The target is the DUF7210 domain-containing protein from Azospirillum.

Target sequence: MKILTLISVKHDKKLHAPGTELDVPPGLAKELIESGCAERVLVDPPPTADEAETGKPTPTKAKA

Starting minibinder sequence: SMLKRRIYDFIINSIRSDPDARDKDGNVLLPDEKDLLDDVDIIARYIESGFAIRLEVKYIDDGGPVILLFLYDKNGNIIMPLIQPLSN

Predicted starting complex, target first:
Amino acid sequence: MKILTLISVKHDKKLHAPGTELDVPPGLAKELIESGCAERVLVDPPPTADEAETGKPTPTKAKA
Amino acid sequence: SMLKRRIYDFIINSIRSDPDARDKDGNVLLPDEKDLLDDVDIIARYIESGFAIRLEVKYIDDGGPVILLFLYDKNGNIIMPLIQPLSN
Repeated sequence: MKILTLISVKHDKKLHAPGTELDVPPGLAKELIESGCAERVLVDPPPTADEAETGKPTPTKAKA
Repeated sequence: SMLKRRIYDFIINSIRSDPDARDKDGNVLLPDEKDLLDDVDIIARYIESGFAIRLEVKYIDDGGPVILLFLYDKNGNIIMPLIQPLSN
């Protein structure tokens, strides 16, 4: 899973500056995102309109 | 220095006391000593400036157990995670 660091992160024996893209295991990515140290990077661009038929177009909110 | 030794001992003792820092056979898992000493050097400089640390052991689905050493500023914000794999 690709993440973008929001602060300095030391991983894999390297000190990564803020704004660094890292490829890390999903479990580690989750911990860093939940603690506010990183954010998820979408690896694929948005699909074309023709490729979106099975995706979740919008989330359903209880406040409708 | 005495500060670095105290930091190192704190981390090692925390890992040895943590039941999650075990392999499937119950053996204690530890970080690589040289890599941990590099982290201790970093941590010591921040602690001398009034920062704090916390240690968490986490199981990573495809990476095995790791420790996360979080440096906190005076406002309680995380400023740097240092991540070490645990192994025998």

Every structure and binding effect described here is computed, not measured.

## Variant 1: L68E

Binder L68, on strand 2, rests against target L28. Does L68E favour or disfavour predicted binding?

Prediction: It strongly disfavours binding, so the starting design remains the baseline. No reliable complex emerges, probably because a charged carboxylate is a poor partner for the target's nonpolar leucine.

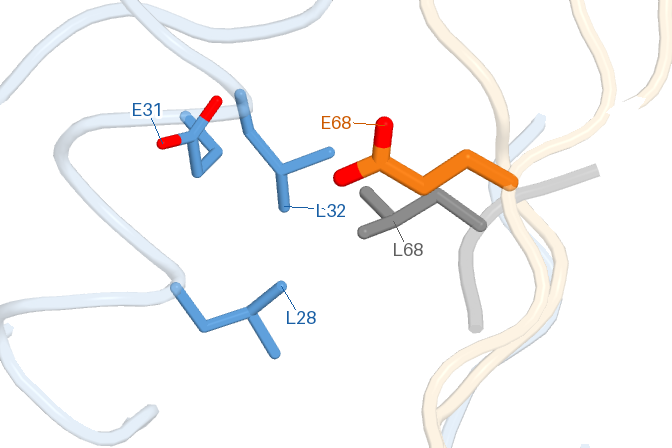
L68E overlaid on the baseline pose, with the old side chain gray, the new one orange, and target L28, E31 and L32 blue. In every panel, a dashed line is a polar contact in that particular model; the text counts only contacts that most of the models share.

## Variant 2: I83M

On binder strand 3, I83 makes a backbone hydrogen bond with target K10 and touches H11 and L28. Is I83M expected to gain or lose affinity?

Prediction: It loses a great deal of affinity, and its placement becomes uncertain. Methionine is also hydrophobic, so isoleucine's branched shape and preference for strands may be what matter.

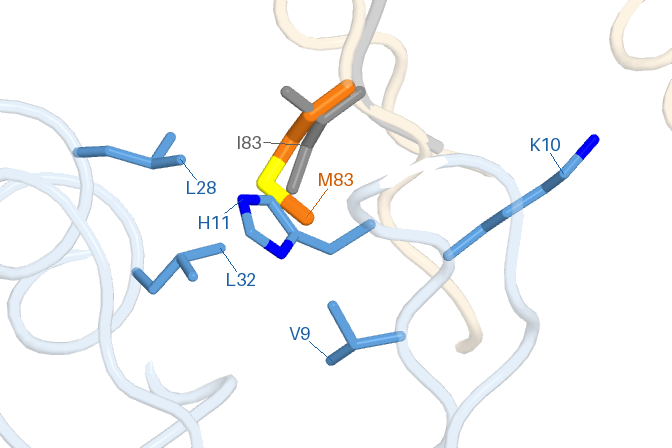
I83M with target V9, K10, H11, L28 and L32.

## Variant 3: F70Y

Binder F70, on strand 2, lies against target S35. Could F70Y boost predicted binding?

Prediction: No, binding likely stays level, and the baseline keeps F70. Tyrosine trades the S35 contact for a hydrogen bond to target E31, apparently an even exchange.

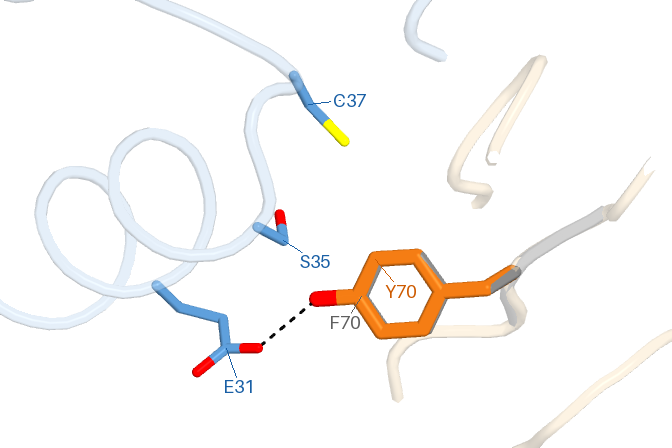
F70Y with target E31, S35 and C37.

## Variant 4: M80N

Binder M80, on strand 3, covers target S8 and L15. What does M80N do to the modelled interaction?

Prediction: It loosens the interaction greatly, leaving no dependable binding arrangement. Short, polar asparagine probably cannot replace methionine's nonpolar contact with target L15.

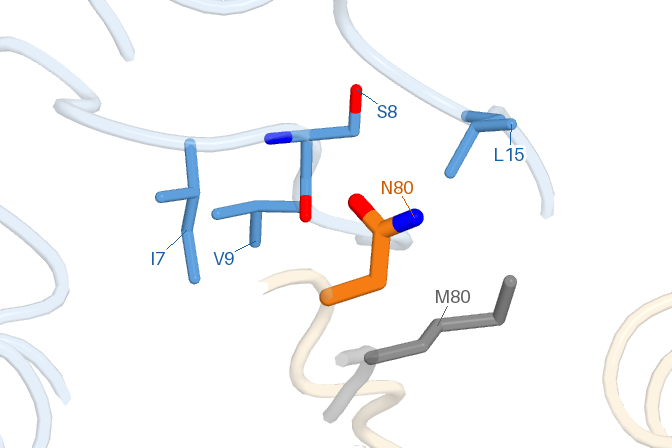
M80N with target I7, S8, V9 and L15.

## Variant 5: L82D

Binder L82, on strand 3, lies against target K10. Does L82D favour or disfavour computed binding?

Prediction: It strongly disfavours binding, and no convincing complex forms. An acid beside a lysine looks attractive, but lysine also has a long hydrocarbon stem, which leucine may suit much better.

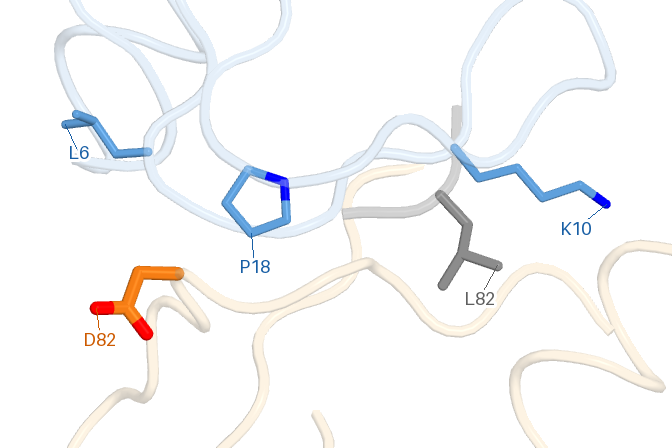
L82D overlaid on the baseline pose, with target L6, K10 and P18.

## Variant 6: L82A

L82A trims the same binder leucine, beside target K10, to a methyl group. Is affinity expected to rise or fall?

Prediction: It falls sharply, with no trustworthy pose. Alanine adds no charge, which suggests that losing leucine's bulk is damaging in itself.

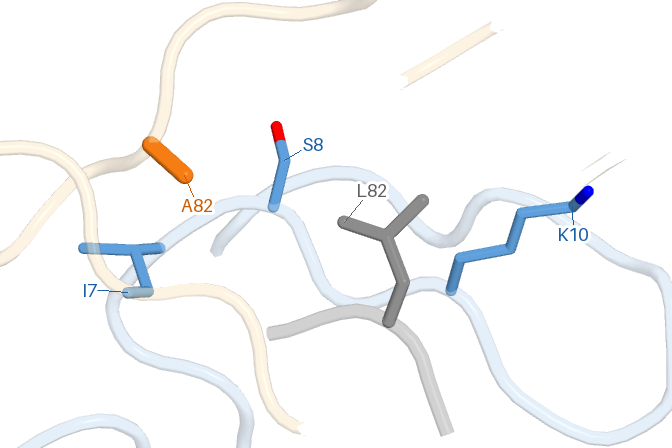
L82A overlaid on the baseline pose, with target I7, S8 and K10.

## Variant 7: D39K

Binder D39, on helix 2, forms a salt bridge with target K10. Could D39K boost predicted affinity?

Prediction: No, it likely reduces binding severely, and the binder cannot be placed reliably. Reversing the charge probably turns attraction to target K10 into repulsion.

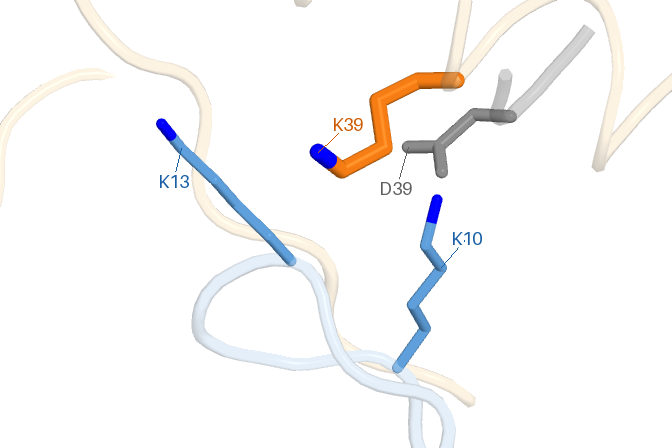
D39K overlaid on the baseline pose, with target K10 and K13.

## Variant 8: L82Q

L82Q puts an amide where the binder's leucine meets target K10. What happens to the modelled interaction?

Prediction: It loosens greatly, with no well-defined complex. Glutamine is neutral and roughly leucine's size, so nonpolar character or branching seems to matter alongside bulk.

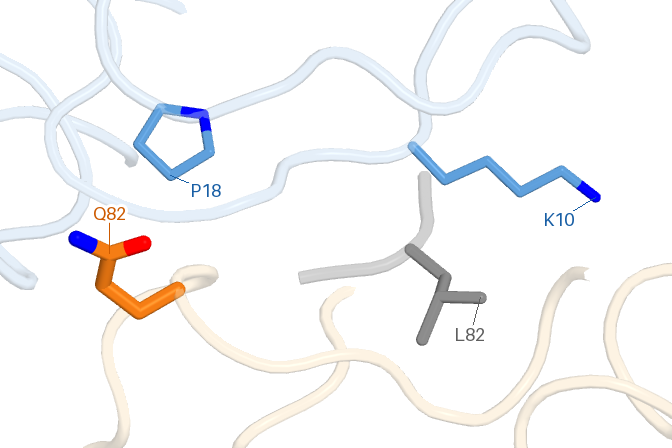
L82Q overlaid on the baseline pose, with target K10 and P18.

## Variant 9: I78L

Binder I78 sits in a loop and touches target C37. Does I78L favour or disfavour predicted binding?

Prediction: It disfavours binding. Leucine still reaches C37, but binder F70 loses its contact with target S35. Moving the side chain's branch point may disturb the neighbouring packing.

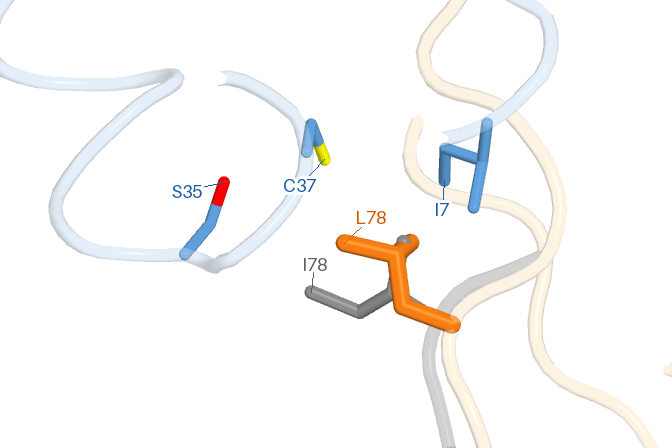
I78L with target I7, S35 and C37, the baseline overlaid on the variant's pose.

## Variant 10: M80R

M80R replaces the binder methionine that covers target S8 and L15. Should we expect a gain or a loss of affinity?

Prediction: A large loss, with no reliable placement. Arginine has the length that asparagine lacks, so the two results together suggest a need for a nonpolar side chain.

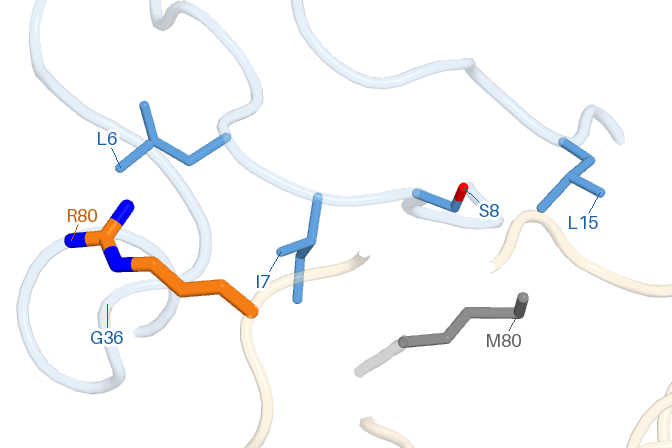
M80R overlaid on the baseline pose, with target I7, S8 and L15.

## Variant 11: I78F

I78F puts an aromatic ring where the binder loop meets target C37. Could it boost computed binding?

Prediction: No, it likely reduces binding sharply, and the complex is left uncertain. With leucine also disfavoured, this spot seems to select for isoleucine's shape.

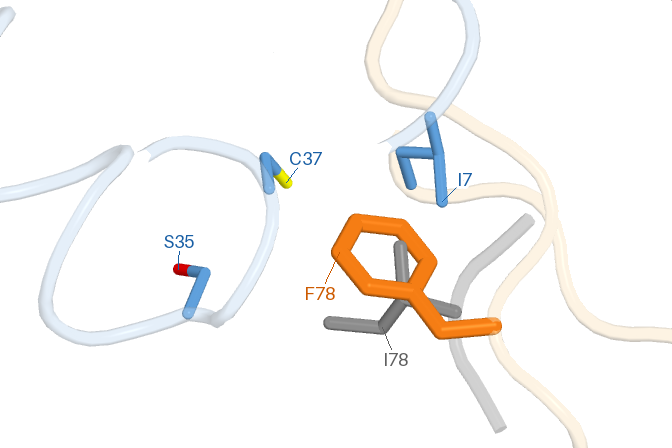
I78F with target I7, S35 and C37.

## Variant 12: D39N

D39N neutralises the binder aspartate that forms a salt bridge with target K10. What does it do to the modelled interaction?

Prediction: It tightens the interaction, and this variant becomes the baseline. N39 hydrogen-bonds to K10, while target L32 now touches binder L68 instead of I83. Given D39K, the position appears to need a partner for lysine's amino group, though not necessarily a charged one. The contacts do not clearly explain why the amide does better.

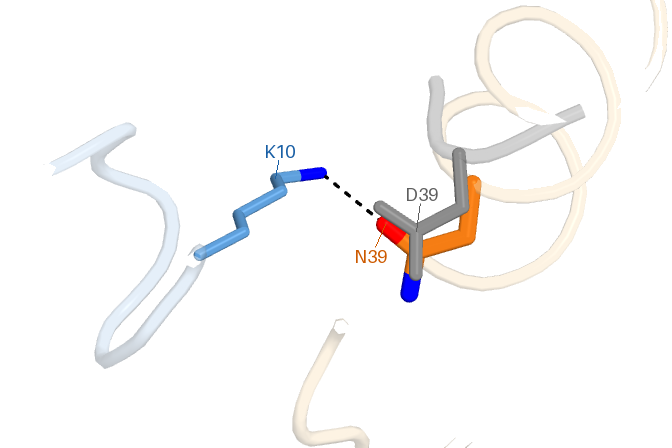
D39N with target K10.

## Variant 13: I42D

Binder I42, on helix 2, leans on target K10. Is I42D expected to gain or lose affinity relative to the new baseline?

Prediction: It loses much affinity, even though D42 forms a salt bridge with K10. The charge pair probably cannot repay the lost nonpolar packing and the cost of stripping water from aspartate.

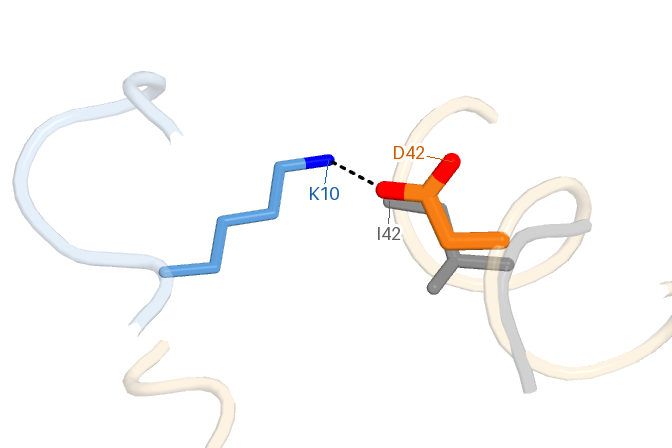
I42D with target K10.

## Variant 14: L82D with N39

Binder L82 still touches target K10, but the baseline now has one fewer acid nearby. Could L82D boost predicted binding in this setting?

Prediction: No, it likely reduces binding severely, again without a dependable pose. Repulsion from binder D39 is therefore unlikely to be the whole explanation for the earlier loss.

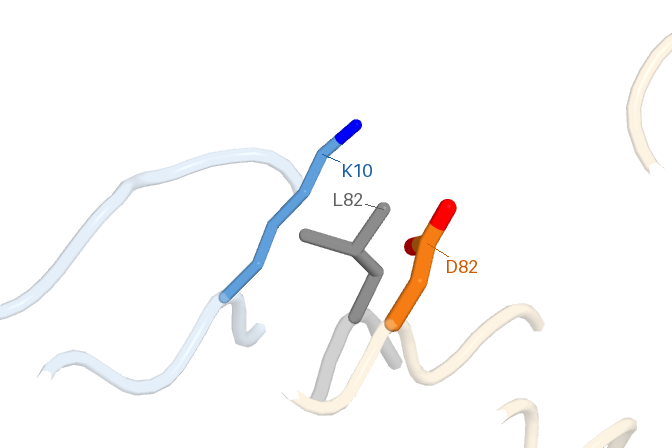
L82D with target K10.

## Variant 15: D35E

Binder D35, on helix 2, touches target K13 and forms a salt bridge with it. What does D35E do to the computed interaction?

Prediction: Nothing notable; the interaction holds, and the baseline keeps D35. Glutamate touches K13 without the salt bridge, suggesting that this charge pair contributes little.

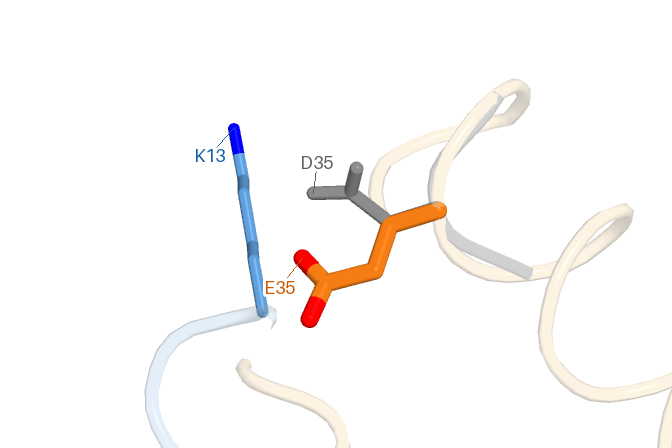
D35E with target K13.

## Variant 16: P81F

Binder P81, on strand 3, nestles among target I7, V9, L32 and C37 and makes a backbone hydrogen bond with K10. Does P81F favour or disfavour predicted binding?

Prediction: It strongly disfavours binding. Yet F81 keeps those contacts and adds a backbone hydrogen bond with target S8. Binder F70 gains contact with target L32 and C37, and binder D62 with target P25, while binder L68 leaves L32. These contacts do not explain the loss, though the large ring may strain the fit.

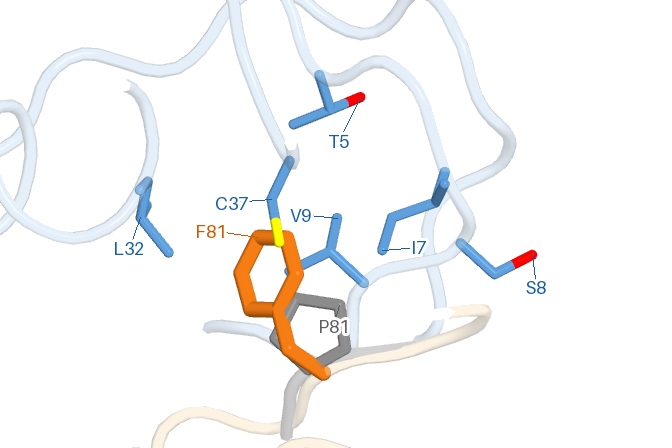
P81F with target I7, S8, V9, L32 and C37, the baseline overlaid on the variant's pose.

## Variant 17: L82Y

L82Y offers target K10 an aromatic neighbour in place of the binder's leucine. Does predicted affinity rise or fall?

Prediction: It falls steeply, with no credible pose. Smaller, polar, acidic and now larger replacements all fare badly, pointing to a close requirement for leucine's size and chemistry.

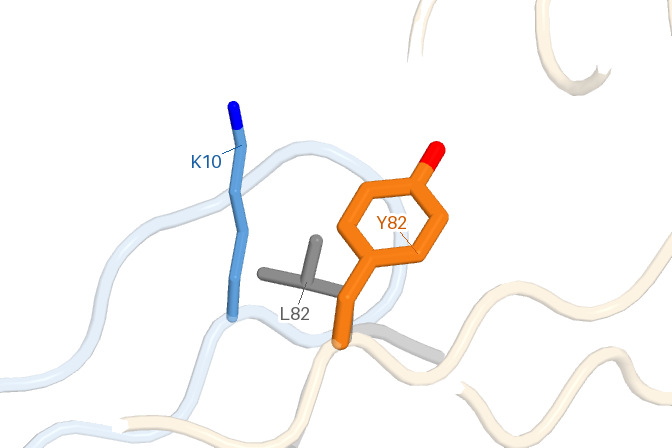
L82Y with target K10.

## Variant 18: P81A

P81A removes the ring of the binder proline that touches target I7, V9, L32 and C37 and pairs with the backbone of K10. Could it boost predicted binding?

Prediction: Yes, it likely boosts binding, and the substitution joins the baseline. A81 gives up proline's packing but makes backbone hydrogen bonds with both target S8 and K10. Binder F70 gains contact with target C37, while packing is lost between binder D35 and target K13, and between binder I60 and target G27 and E31.

Unlike proline, alanine has a backbone NH to donate, which probably extends the pairing between the two proteins' strands. Phenylalanine makes the same bond, so the benefit seems to require a small side chain.

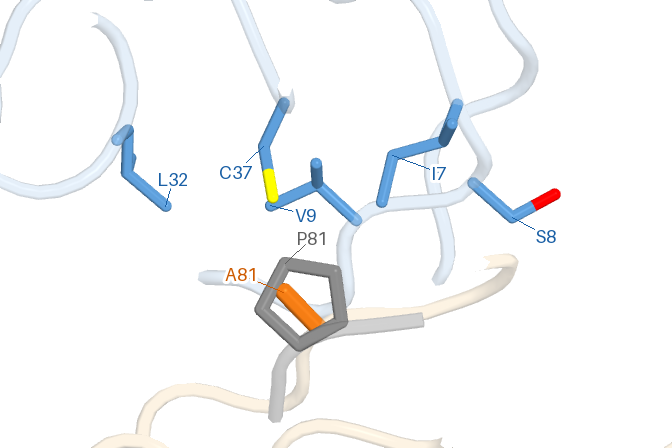
P81A with target I7, S8, V9, L32 and C37.

## What the target wants

The best design carries D39N and P81A. It is predicted to bind far better than the starting design, and its interface is modelled with confidence.

Final sequence: SMLKRRIYDFIINSIRSDPDARDKDGNVLLPDEKDLLDNVDIIARYIESGFAIRLEVKYIDDGGPVILLFLYDKNGNIIMALIQPLSN

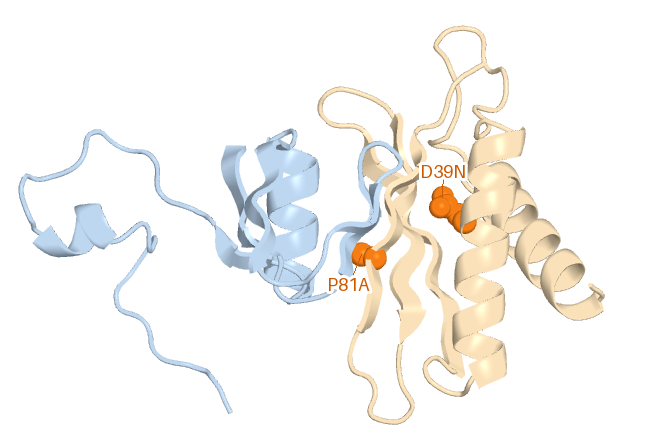
The final complex, with the target pale blue, the binder pale orange, and the D39N and P81A side chains as orange spheres.

The predictions favour a binder whose strand 3 pairs with the target backbone at S8 and K10, through a small residue with a free NH at position 81 and an isoleucine at 83. Target K10 appears to want both kinds of chemistry: nonpolar packing from binder I42 and L82, and a hydrogen-bond acceptor at 39, where asparagine does best of those tried.

Around this centre, the predictions favour well-fitted hydrophobic side chains: binder L68 against target L28, binder I78 against target C37, and binder M80 against target S8 and L15. Binder positions 35 and 70 each tolerate a conservative substitution. The changes to avoid, on these predictions, are polar or charged replacements at binder positions 42, 68, 80 and 82, a positive charge at 39, and aromatic rings at 78, 81 and 82. At 78 and 83, even a similar hydrophobic residue is expected to cost affinity.